# Side-chain recognition between an antibody Fv and a DUF3788 protein

The starting design is an antibody Fv whose heavy chain (HC) and light chain (LC) sit against a largely helical face of a bacterial DUF3788 domain-containing protein. All structures and effects described here are model predictions, untested by experiment.

Target sequence: MDWNTLYSKEKSPSMEQVTEYINNSLWTDFNNRIQSTYRTRPWMEYSRCSMQSGWNIKYKKGGKSLCTLYPMQGYFIALVVVGSRELTEAEFLMPQCSDYVQTVFKNTKTGNGQKWLMLDVRDREIMDDVFRLINLRKRIPS

Starting design: VH: QITLKESGPTLVKPTQTLTLTCTFSGFSLSTELVIDSWIRQPPGKALEWLASILFNYDKSYNPSLKSRLTVTKDTSKNQVVLTMTNMDPVDTATYYCARLIVTPKEYWGQGTLVTVSS VL: DIQMTQSPSSLSTSVGDRVTITCRASQDINKFLAWYQQKPGKAPKLLIYDASKLQSGVASRFSGSGSGTDFTFTISSLQPEDVATYFCQQRNRRHWTFGQGTKLEIK

In silico complex, binder last:
Amino acid sequence: MDWNTLYSKEKSPSMEQVTEYINNSLWTDFNNRIQSTYRTRPWMEYSRCSMQSGWNIKYKKGGKSLCTLYPMQGYFIALVVVGSRELTEAEFLMPQCSDYVQTVFKNTKTGNGQKWLMLDVRDREIMDDVFRLINLRKRIPS
Amino acid sequence: QITLKESGPTLVKPTQTLTLTCTFSGFSLSTELVIDSWIRQPPGKALEWLASILFNYDKSYNPSLKSRLTVTKDTSKNQVVLTMTNMDPVDTATYYCARLIVTPKEYWGQGTLVTVSS
Amino acid sequence: DIQMTQSPSSLSTSVGDRVTITCRASQDINKFLAWYQQKPGKAPKLLIYDASKLQSGVASRFSGSGSGTDFTFTISSLQPEDVATYFCQQRNRRHWTFGQGTKLEIK
């Protein structure tokens, strides 16, 4: 059943219901990792005008968006913005990323100096690449 | 003029933890696009990549050794540090650090032989 | 992990001869392959990156070609100072692997 059919604007899902819908341990792992790494919490939001309508999950830190997550059956989509300041760094990182992420990066057009990357998170390699891209926006030195 | 130098113990007993430091000289402290890596070579054998740490502190590890390895970076000291736990005689090797820069230049340290024996 | 297989494991030839070394990846690595020279007691020296691009300061007798899974390294005319062990390395994605090496000797 389609996500937007299950959860209309007036019927907000819980995080447990999101986890149940996705039914993939990558979702749990992603949320645990982003929350522990950036010491942040999920924000549930309904959108009509986004690249993907319906309820989505946002993560923010220090006034910056880290990502927007869209639930799917068996996977999720991560929207990660590469801003104008990060484009050269992202280009340098691409050989370290999966072929899928390299292809999405190449094929995503730059708008106002930014790339809005829509990434299907279907395996751990892609998940690791998403975190690599998030780390361009909010670095965690160690 | 640009140099990398590995430092740390040359003899380690089995089960002990190895800590190696790579010190960079002749590089600017400004933000550069770099990948810093540790590679080892057992005597007479192939090179084996161990770990890398990127300019943005992202890390990657050889999956067969991941549970034993930690890499960290201190840009204020121009140092990259490798820690490897539970050393064994099969880990006897020359350990190198290397830096890859965006205009693909690559610099290697001279290497340090680490012997693991009781 | 991506396995790298070098051939031959050793090679003995004469000054002035053309030397060819091959490297095969267990899966597609695009062009993300490097070739290194290593002399005894020394760190490896990068010669070729991105399969075919010559590193700054490296002699033009060295060249590389290939993409995908099959790669070739060539010395057009062997010089005495080229006696070394040569390694390929793949740099595709986040885990890097080396070939086992080719020991080059002068006959």
């Amino acid at each position: 059943m389609d996500w937007n059919t299950l959860y209309s604007k007036e019927k907000s899902p819980s995080m447990e219901q999101v986890t149940e819908y996705i039914n993939n341990s990558l979702w749990t792992d992603f949320n645990n990792r982003i929350q522990s790494t950036y010491r942040t919490r999920p924000w549930m939001e309904y959108s009509r005008c986004s690249m993907q309508s319906g309820w989505n999950i946002k993560y923010k830190k220090g006034g910056k968006s880290l990502c927007t997550l869209y639930p799917m059956q068996g996977y999720f989509i991560a929207l990660v913005v590469v801003g104008s300041r990060e484009l050269t760094e992202a280009e340098f990182l691409m050989p370290q990323c999966s072929d899928y992420v390299q292809t999405v990066f190449k094929n995503t057009k730059t708008g106002n100096g930014q790339k809005w990357l829509m990434l299907d998170v279907r395996d751990r390699e892609i998940m690791d690449d998403v975190f690599r891209l998030i780390n361009l926006r909010k670095r965690i030195p160690s | 003029q640009i140099t990398l130098k590995e430092s740390g113990p040359t003899l380690v007993k089995p089960t002990q933890t190895l800590t190696l430091t790579c010190t960079f000289s002749g590089f600017s402290l400004s933000t550069e696009l770099v990948i810093d890596s540790w590679i080892r070579q057992p005597p007479g054998k192939a090179l084996e990549w161990l770990a890398s740490i990127l300019f943005n502190y992202d890390k990657s590890y050889n999956p067969s050794l991941k549970s034993r390895l930690t890499v960290t970076k201190d840009t204020s000291k121009n140092q990259v540090v490798l820690t490897m736990t539970n050393m064994d005689p099969v880990d006897t090797a020359t350990y190198y650090c290397a830096r890859l820069i965006v205009t693909p230049k690559e610099y290697w340290g001279q290497g340090t032989l680490v012997t693991v024996s009781s | 992990d991506i396995q790298m297989t070098q051939s031959p494991s050793s090679l003995s030839t004469s000054v002035g001869d053309r030397v060819t070394i091959t490297c095969r990846a267990s899966q597609d690595i695009n062009k993300f392959l490097a070739w290194y020279q290593q002399k005894p007691g020394k760190a490896p020296k990068l010669l070729i990156y991105d399969a075919s691009k010559l590193q700054s300061g490296v002699a033009s007798r060295f060249s590389g070609s290939g993409s995908g899974t099959d790669f070739t390294f060539t010395i057009s005319s062997l010089q005495p100072e080229d006696v070394a062990t040569y390694f390929c390395q793949q740099r595709n994605r986040r885990h890097w692997t080396f070939g086992q090496g080719t020991k080059l000797e002068i006959k």

Numbering is sequential along each chain. Binder residues carry the prefix HC or LC, and unprefixed residues belong to the target.

The heavy-chain loops gather around a hydrophobic patch formed by Phe92, Leu93 and Leu136, with HC Asp58 pairing with Arg132 at its edge. The light chain covers Pro95 and Gln96 and extends two arginines toward acidic target residues. This design is the current lead as the steps begin.

## Step 1: HC D58Q

The predicted grip of the HC D58Q variant on the target loosens. In CDR-H2, HC Asp58 lies against Arg132 and forms a salt bridge with it, whereas the glutamine variant cannot be placed with confidence. Glutamine is polar but uncharged, so loss of the ion pair is the likely cause. Aspartate stays.

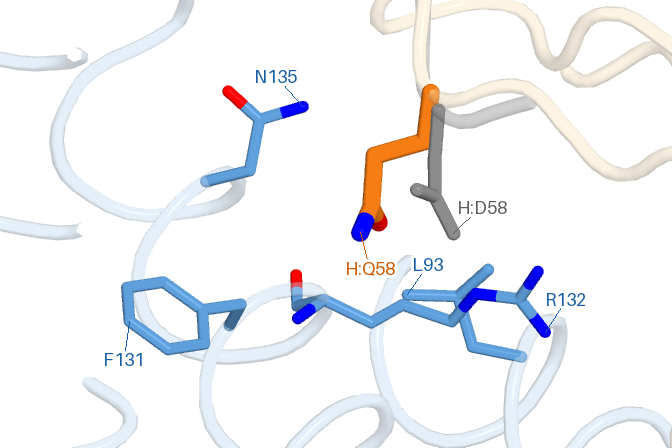
HC D58Q is overlaid on the earlier pose, with the old side chain gray, the new one orange, and target residues including Arg132 and Asn135 blue. Throughout, dashed lines are the polar contacts of just the one model drawn; the text follows the consensus of the predictions, so the two can differ.

## Step 2: LC R93I

For LC R93I, the computed verdict is a large loss. LC Arg93, in CDR-L3, makes a backbone hydrogen bond with Pro95, rests on Ser98 and forms salt bridges with Asp99 and Glu125. Isoleucine yields no reliable pose, probably because a branched hydrocarbon offers these carboxylates no partner. Arginine is retained.

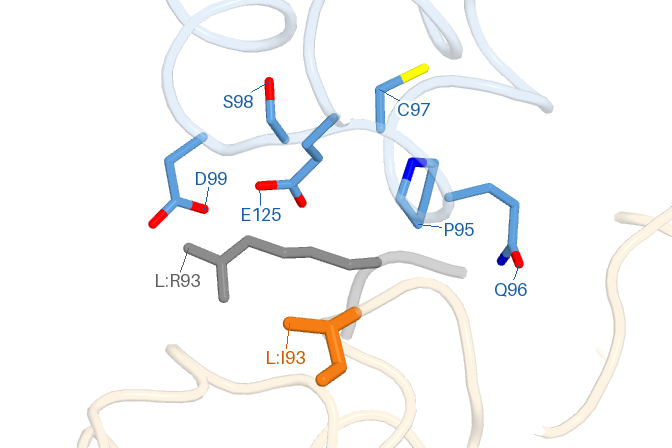
LC R93I is overlaid on the earlier pose beside Pro95, Ser98, Asp99 and Glu125.

## Step 3: LC R93H

In the model, the LC R93H mutant looks like a setback. No dependable pose replaces the arginine's network of contacts. Histidine can donate hydrogen bonds but is shorter and mostly neutral, which suggests that the site needs reach and positive charge. The current lead stands.

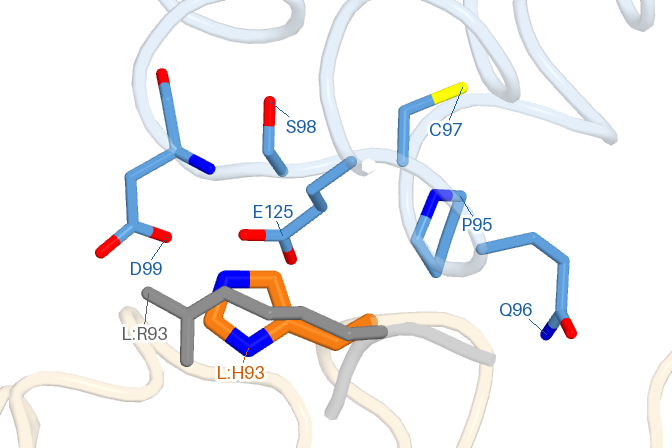
LC R93H is shown with Pro95, Asp99 and Glu125.

## Step 4: LC N92E

The LC N92E substitution sharply reduces predicted affinity. LC Asn92, in CDR-L3, only grazes Pro95, Asp99 and Gln102, yet with glutamate the binder's placement becomes uncertain. A plausible explanation is repulsion from Asp99, the partner of neighboring LC Arg93. The mutation is dropped.

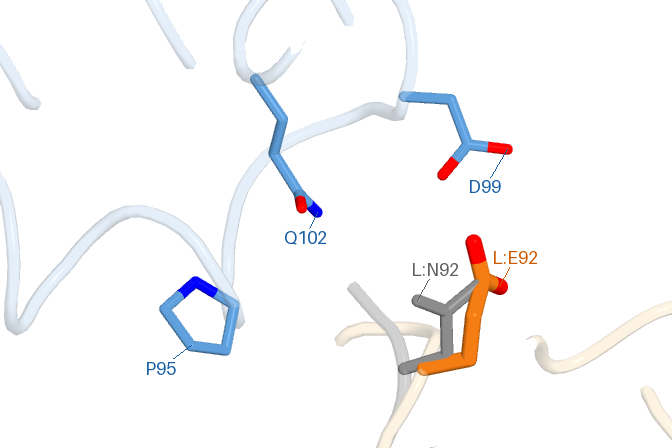
LC N92E is overlaid on the earlier pose near Pro95, Asp99 and Gln102.

## Step 5: HC P104M

Once HC P104M is introduced, the modelled interaction strengthens. Proline at this CDR-H3 position makes no lasting target contact, whereas methionine reaches Phe92. HC Leu100 also settles onto that ring and HC Val102 meets Glu89, while HC Phe55 leaves both residues and HC Leu33 leaves Thr88.

A flexible thioether suits an aromatic surface, and removing proline may also free the loop to adjust. The variant becomes the current lead.

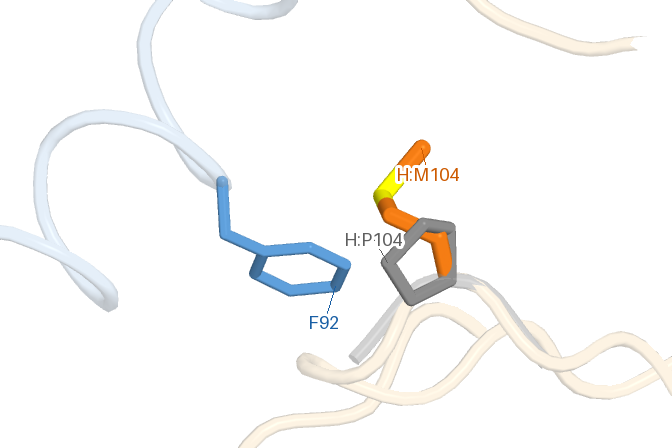
HC P104M is shown beside Phe92, with the old binder overlaid on the new pose.

## Step 6: LC F32M

The LC F32M variant is predicted to hold the target less tightly. Both side chains touch Pro95 from CDR-L1, but HC Phe55 shifts, and the newly acquired contacts of HC Leu100 and HC Val102 disappear. A flat ring may seat the target's proline more firmly than a flexible chain does. Methionine is not kept here.

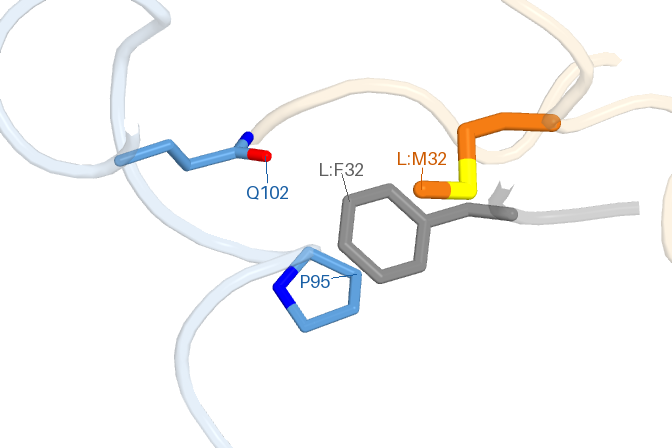
LC F32M is shown with Pro95 and Gln102.

## Step 7: LC F32Y

The computed verdict on LC F32Y is a gain. Tyrosine preserves the ring contact with Pro95, and elsewhere HC Leu54 picks up Gln96. The result fits a preference for an aromatic side chain, although the contacts do not show what the hydroxyl adds. The mutation joins HC P104M in the current lead.

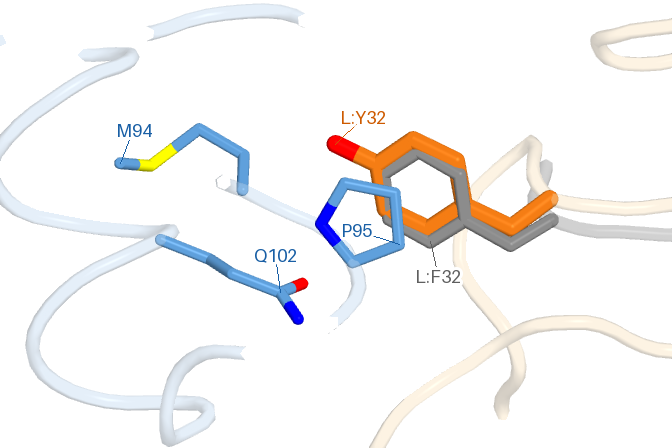
LC F32Y is shown with Met94, Pro95 and Gln102.

## Step 8: HC L33V

The HC L33V mutant looks like an improvement in the model. In CDR-H1, leucine touches Glu89, Phe92 and Arg139. Valine keeps the first two and exchanges Arg139 for Leu93 and Leu136. Around it, HC Ile35 gains Leu93, HC Leu54 gains Arg132 and HC Phe55 gains Asn135, while LC Arg94 withdraws from Gln96 and the like-charged Arg132.

The shorter side chain appears to let the heavy chain sit more snugly on the hydrophobic patch. The mutation is carried forward.

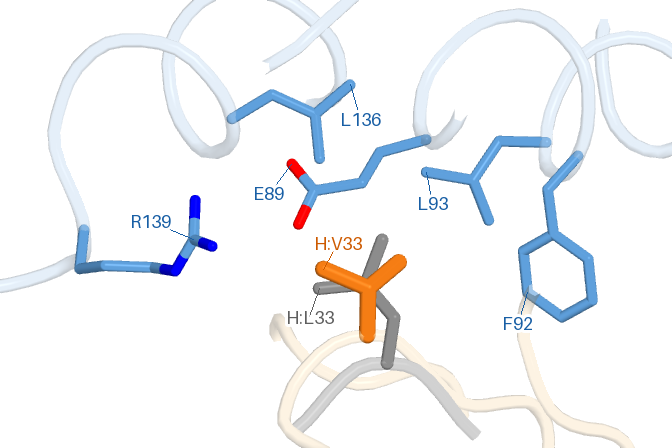
HC L33V is shown among Glu89, Phe92, Leu93, Leu136 and Arg139.

## Step 9: HC V102M

The HC V102M substitution reduces predicted affinity. Methionine at this CDR-H3 position touches Thr88, Glu89 and Phe92, just as valine does. LC Arg94 gains a salt bridge with Asp129 but again approaches Arg132, and LC Trp96 meets Gln96. These mixed changes do not explain the loss. Valine stays.

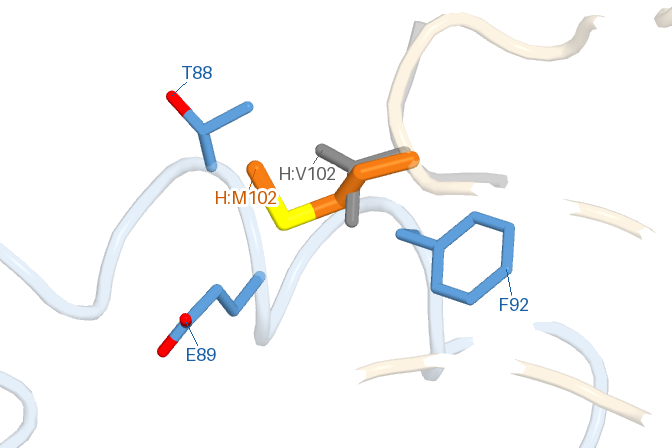
HC V102M is shown against Thr88, Glu89 and Phe92.

## Step 10: HC V102W

With HC V102W in place, the modelled interaction persists at about the same strength. Tryptophan keeps valine's partners, so the site appears to have room for bulk. HC Phe55 gains Arg139, while HC Glu32 loses its salt bridge to that residue and HC Ile35 leaves Leu93. The current lead is unchanged.

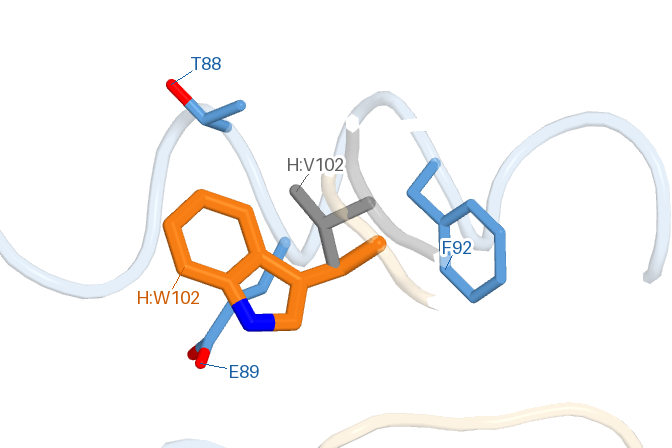
HC V102W is shown beside Thr88, Glu89 and Phe92.

## Step 11: HC V33Y

The predicted grip of the HC V33Y variant loosens. Tyrosine retains Glu89, Phe92 and Leu136 but misses Leu93, and the neighboring heavy-chain contacts that arrived with valine are lost. As with leucine, a larger side chain seems to hinder close seating. Valine is retained.

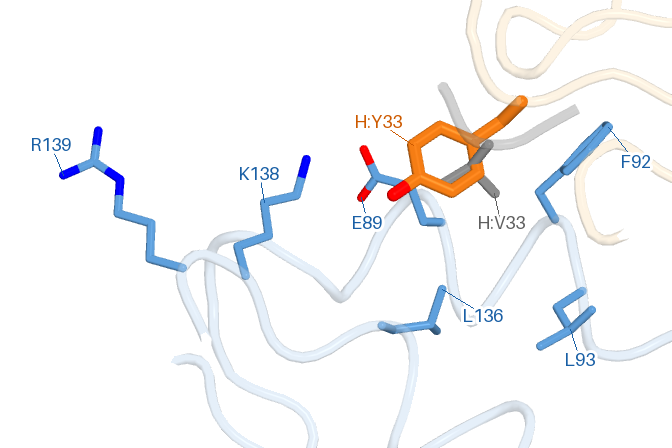
HC V33Y is shown with Glu89, Phe92, Leu93 and Leu136.

## Step 12: LC N92L

For LC N92L, the computed verdict is neutral. In the current lead, LC Asn92 forms a hydrogen bond with Gln102, whereas leucine merely brushes Pro95 and Gln102. Either that bond contributes little or a new contact between LC Trp96 and Gln96 compensates. Asparagine stays.

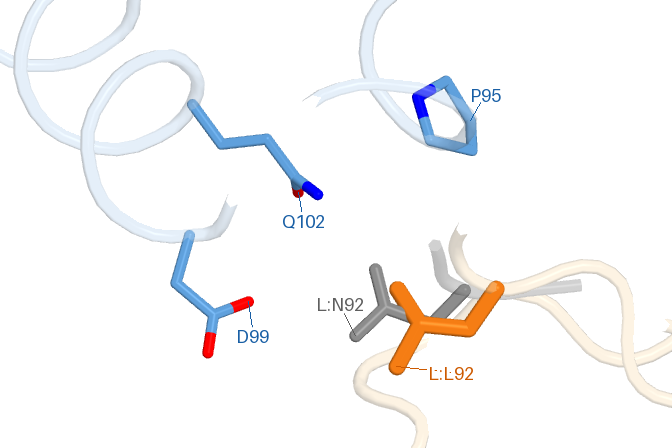
LC N92L is shown near Pro95, Asp99 and Gln102.

## Step 13: HC N56I

In the model, the HC N56I mutant looks like an even trade. HC Asn56, in CDR-H2, lies against Asn135 and hydrogen-bonds to it, while isoleucine finds no stable partner. HC Leu54 moves from Arg132 to Leu93 as HC Val33 and HC Ile35 release that leucine, and HC Tyr57 reaches Ile140. The changes may cancel, and the mutation is not adopted.

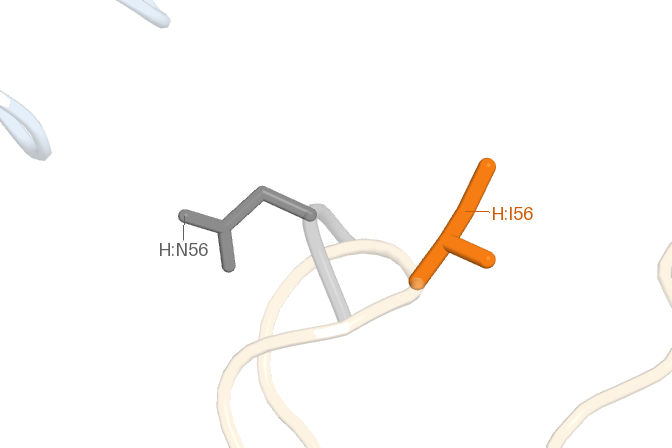
HC N56I is shown with the old binder overlaid on the new pose and no target residue near enough to draw.

## Step 14: HC V102P

The HC V102P substitution is roughly neutral for predicted affinity. Proline keeps Phe92 but gives up Thr88 and Glu89, suggesting that those contacts matter little at this position. The current lead stands.

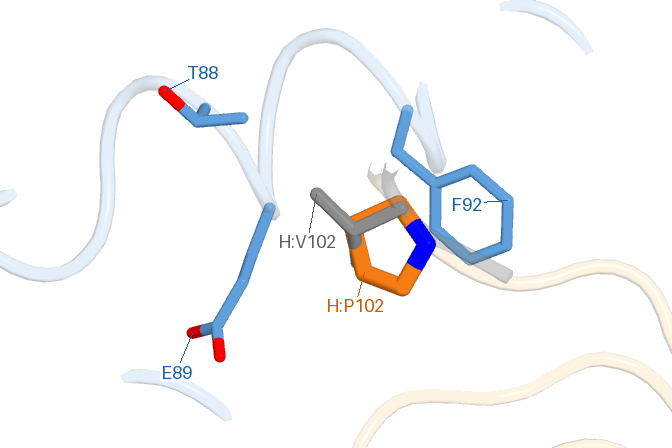
HC V102P is shown with Thr88, Glu89 and Phe92.

## Step 15: LC N92F

Once LC N92F is introduced, computed binding remains much as before. Phenylalanine skims Pro95, Asp99 and Gln102 and forfeits asparagine's hydrogen bond. New hydrogen bonds from LC Tyr32 to Gln102 and from LC Trp96 to Gln96 may compensate. Tolerance of both leucine and phenylalanine points to charge as glutamate's problem, although glutamate was tried in an earlier design. Asparagine is kept.

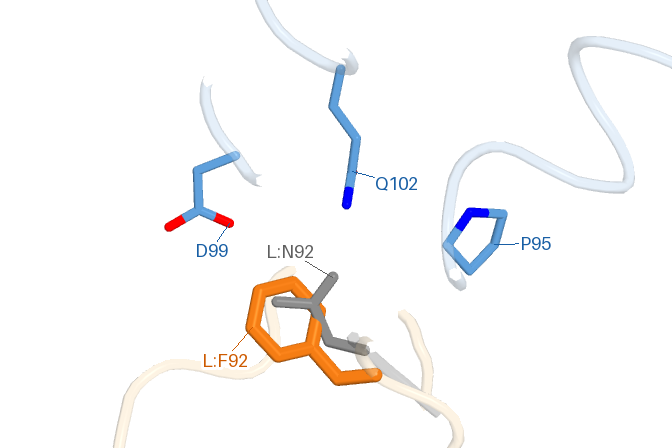
LC N92F is shown beside Pro95, Asp99 and Gln102.

## Step 16: HC V33N

The predicted grip of the HC V33N variant loosens greatly. Asparagine hydrogen-bonds to Glu89 but abandons Phe92, Leu93 and Leu136, and both HC Ile35 and HC Phe55 lose Leu93. The polar bond apparently cannot repay the lost hydrophobic packing, so small size alone seems insufficient. Valine stays.

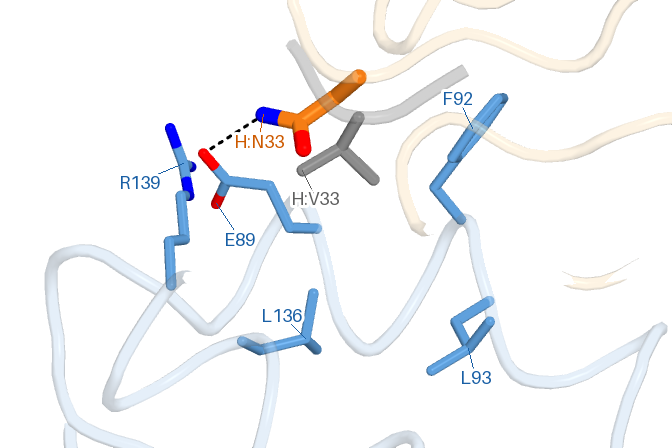
HC V33N is shown among Glu89, Phe92, Leu93 and Leu136.

## The final design and what the target favors

The best design combines HC P104M, LC F32Y and HC L33V. It is predicted to bind far better than the start, and its interface is modelled with confidence.

Final design: VH: QITLKESGPTLVKPTQTLTLTCTFSGFSLSTEVVIDSWIRQPPGKALEWLASILFNYDKSYNPSLKSRLTVTKDTSKNQVVLTMTNMDPVDTATYYCARLIVTMKEYWGQGTLVTVSS VL: DIQMTQSPSSLSTSVGDRVTITCRASQDINKYLAWYQQKPGKAPKLLIYDASKLQSGVASRFSGSGSGTDFTFTISSLQPEDVATYFCQQRNRRHWTFGQGTKLEIK

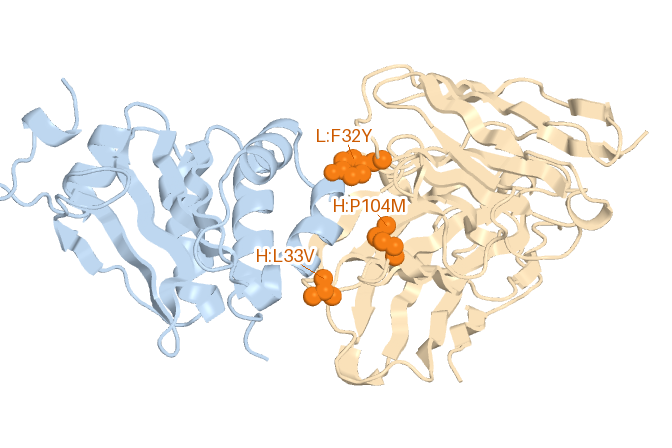
The final complex shows the target in pale blue, the binder in pale orange, and HC Val33, HC Met104 and LC Tyr32 as orange spheres.

The predictions favor close, nonpolar coverage of Phe92, Leu93 and Leu136. HC position 33 does best with compact, hydrophobic valine, as larger side chains fare worse and polar asparagine much worse. At HC position 104, a methionine that reaches Phe92 is preferred to proline. Over Pro95, LC position 32 favors an aromatic ring, with tyrosine ahead of phenylalanine.

Around this core, the predictions favor complementary charges, with HC Asp58 facing Arg132 and LC Arg93 facing Asp99. They argue against removing either charge or placing an acid at LC position 92. That position does accept leucine or phenylalanine, just as HC position 56 accepts isoleucine, though without benefit. HC position 102 tolerates tryptophan and proline as well as valine, but methionine there is best avoided.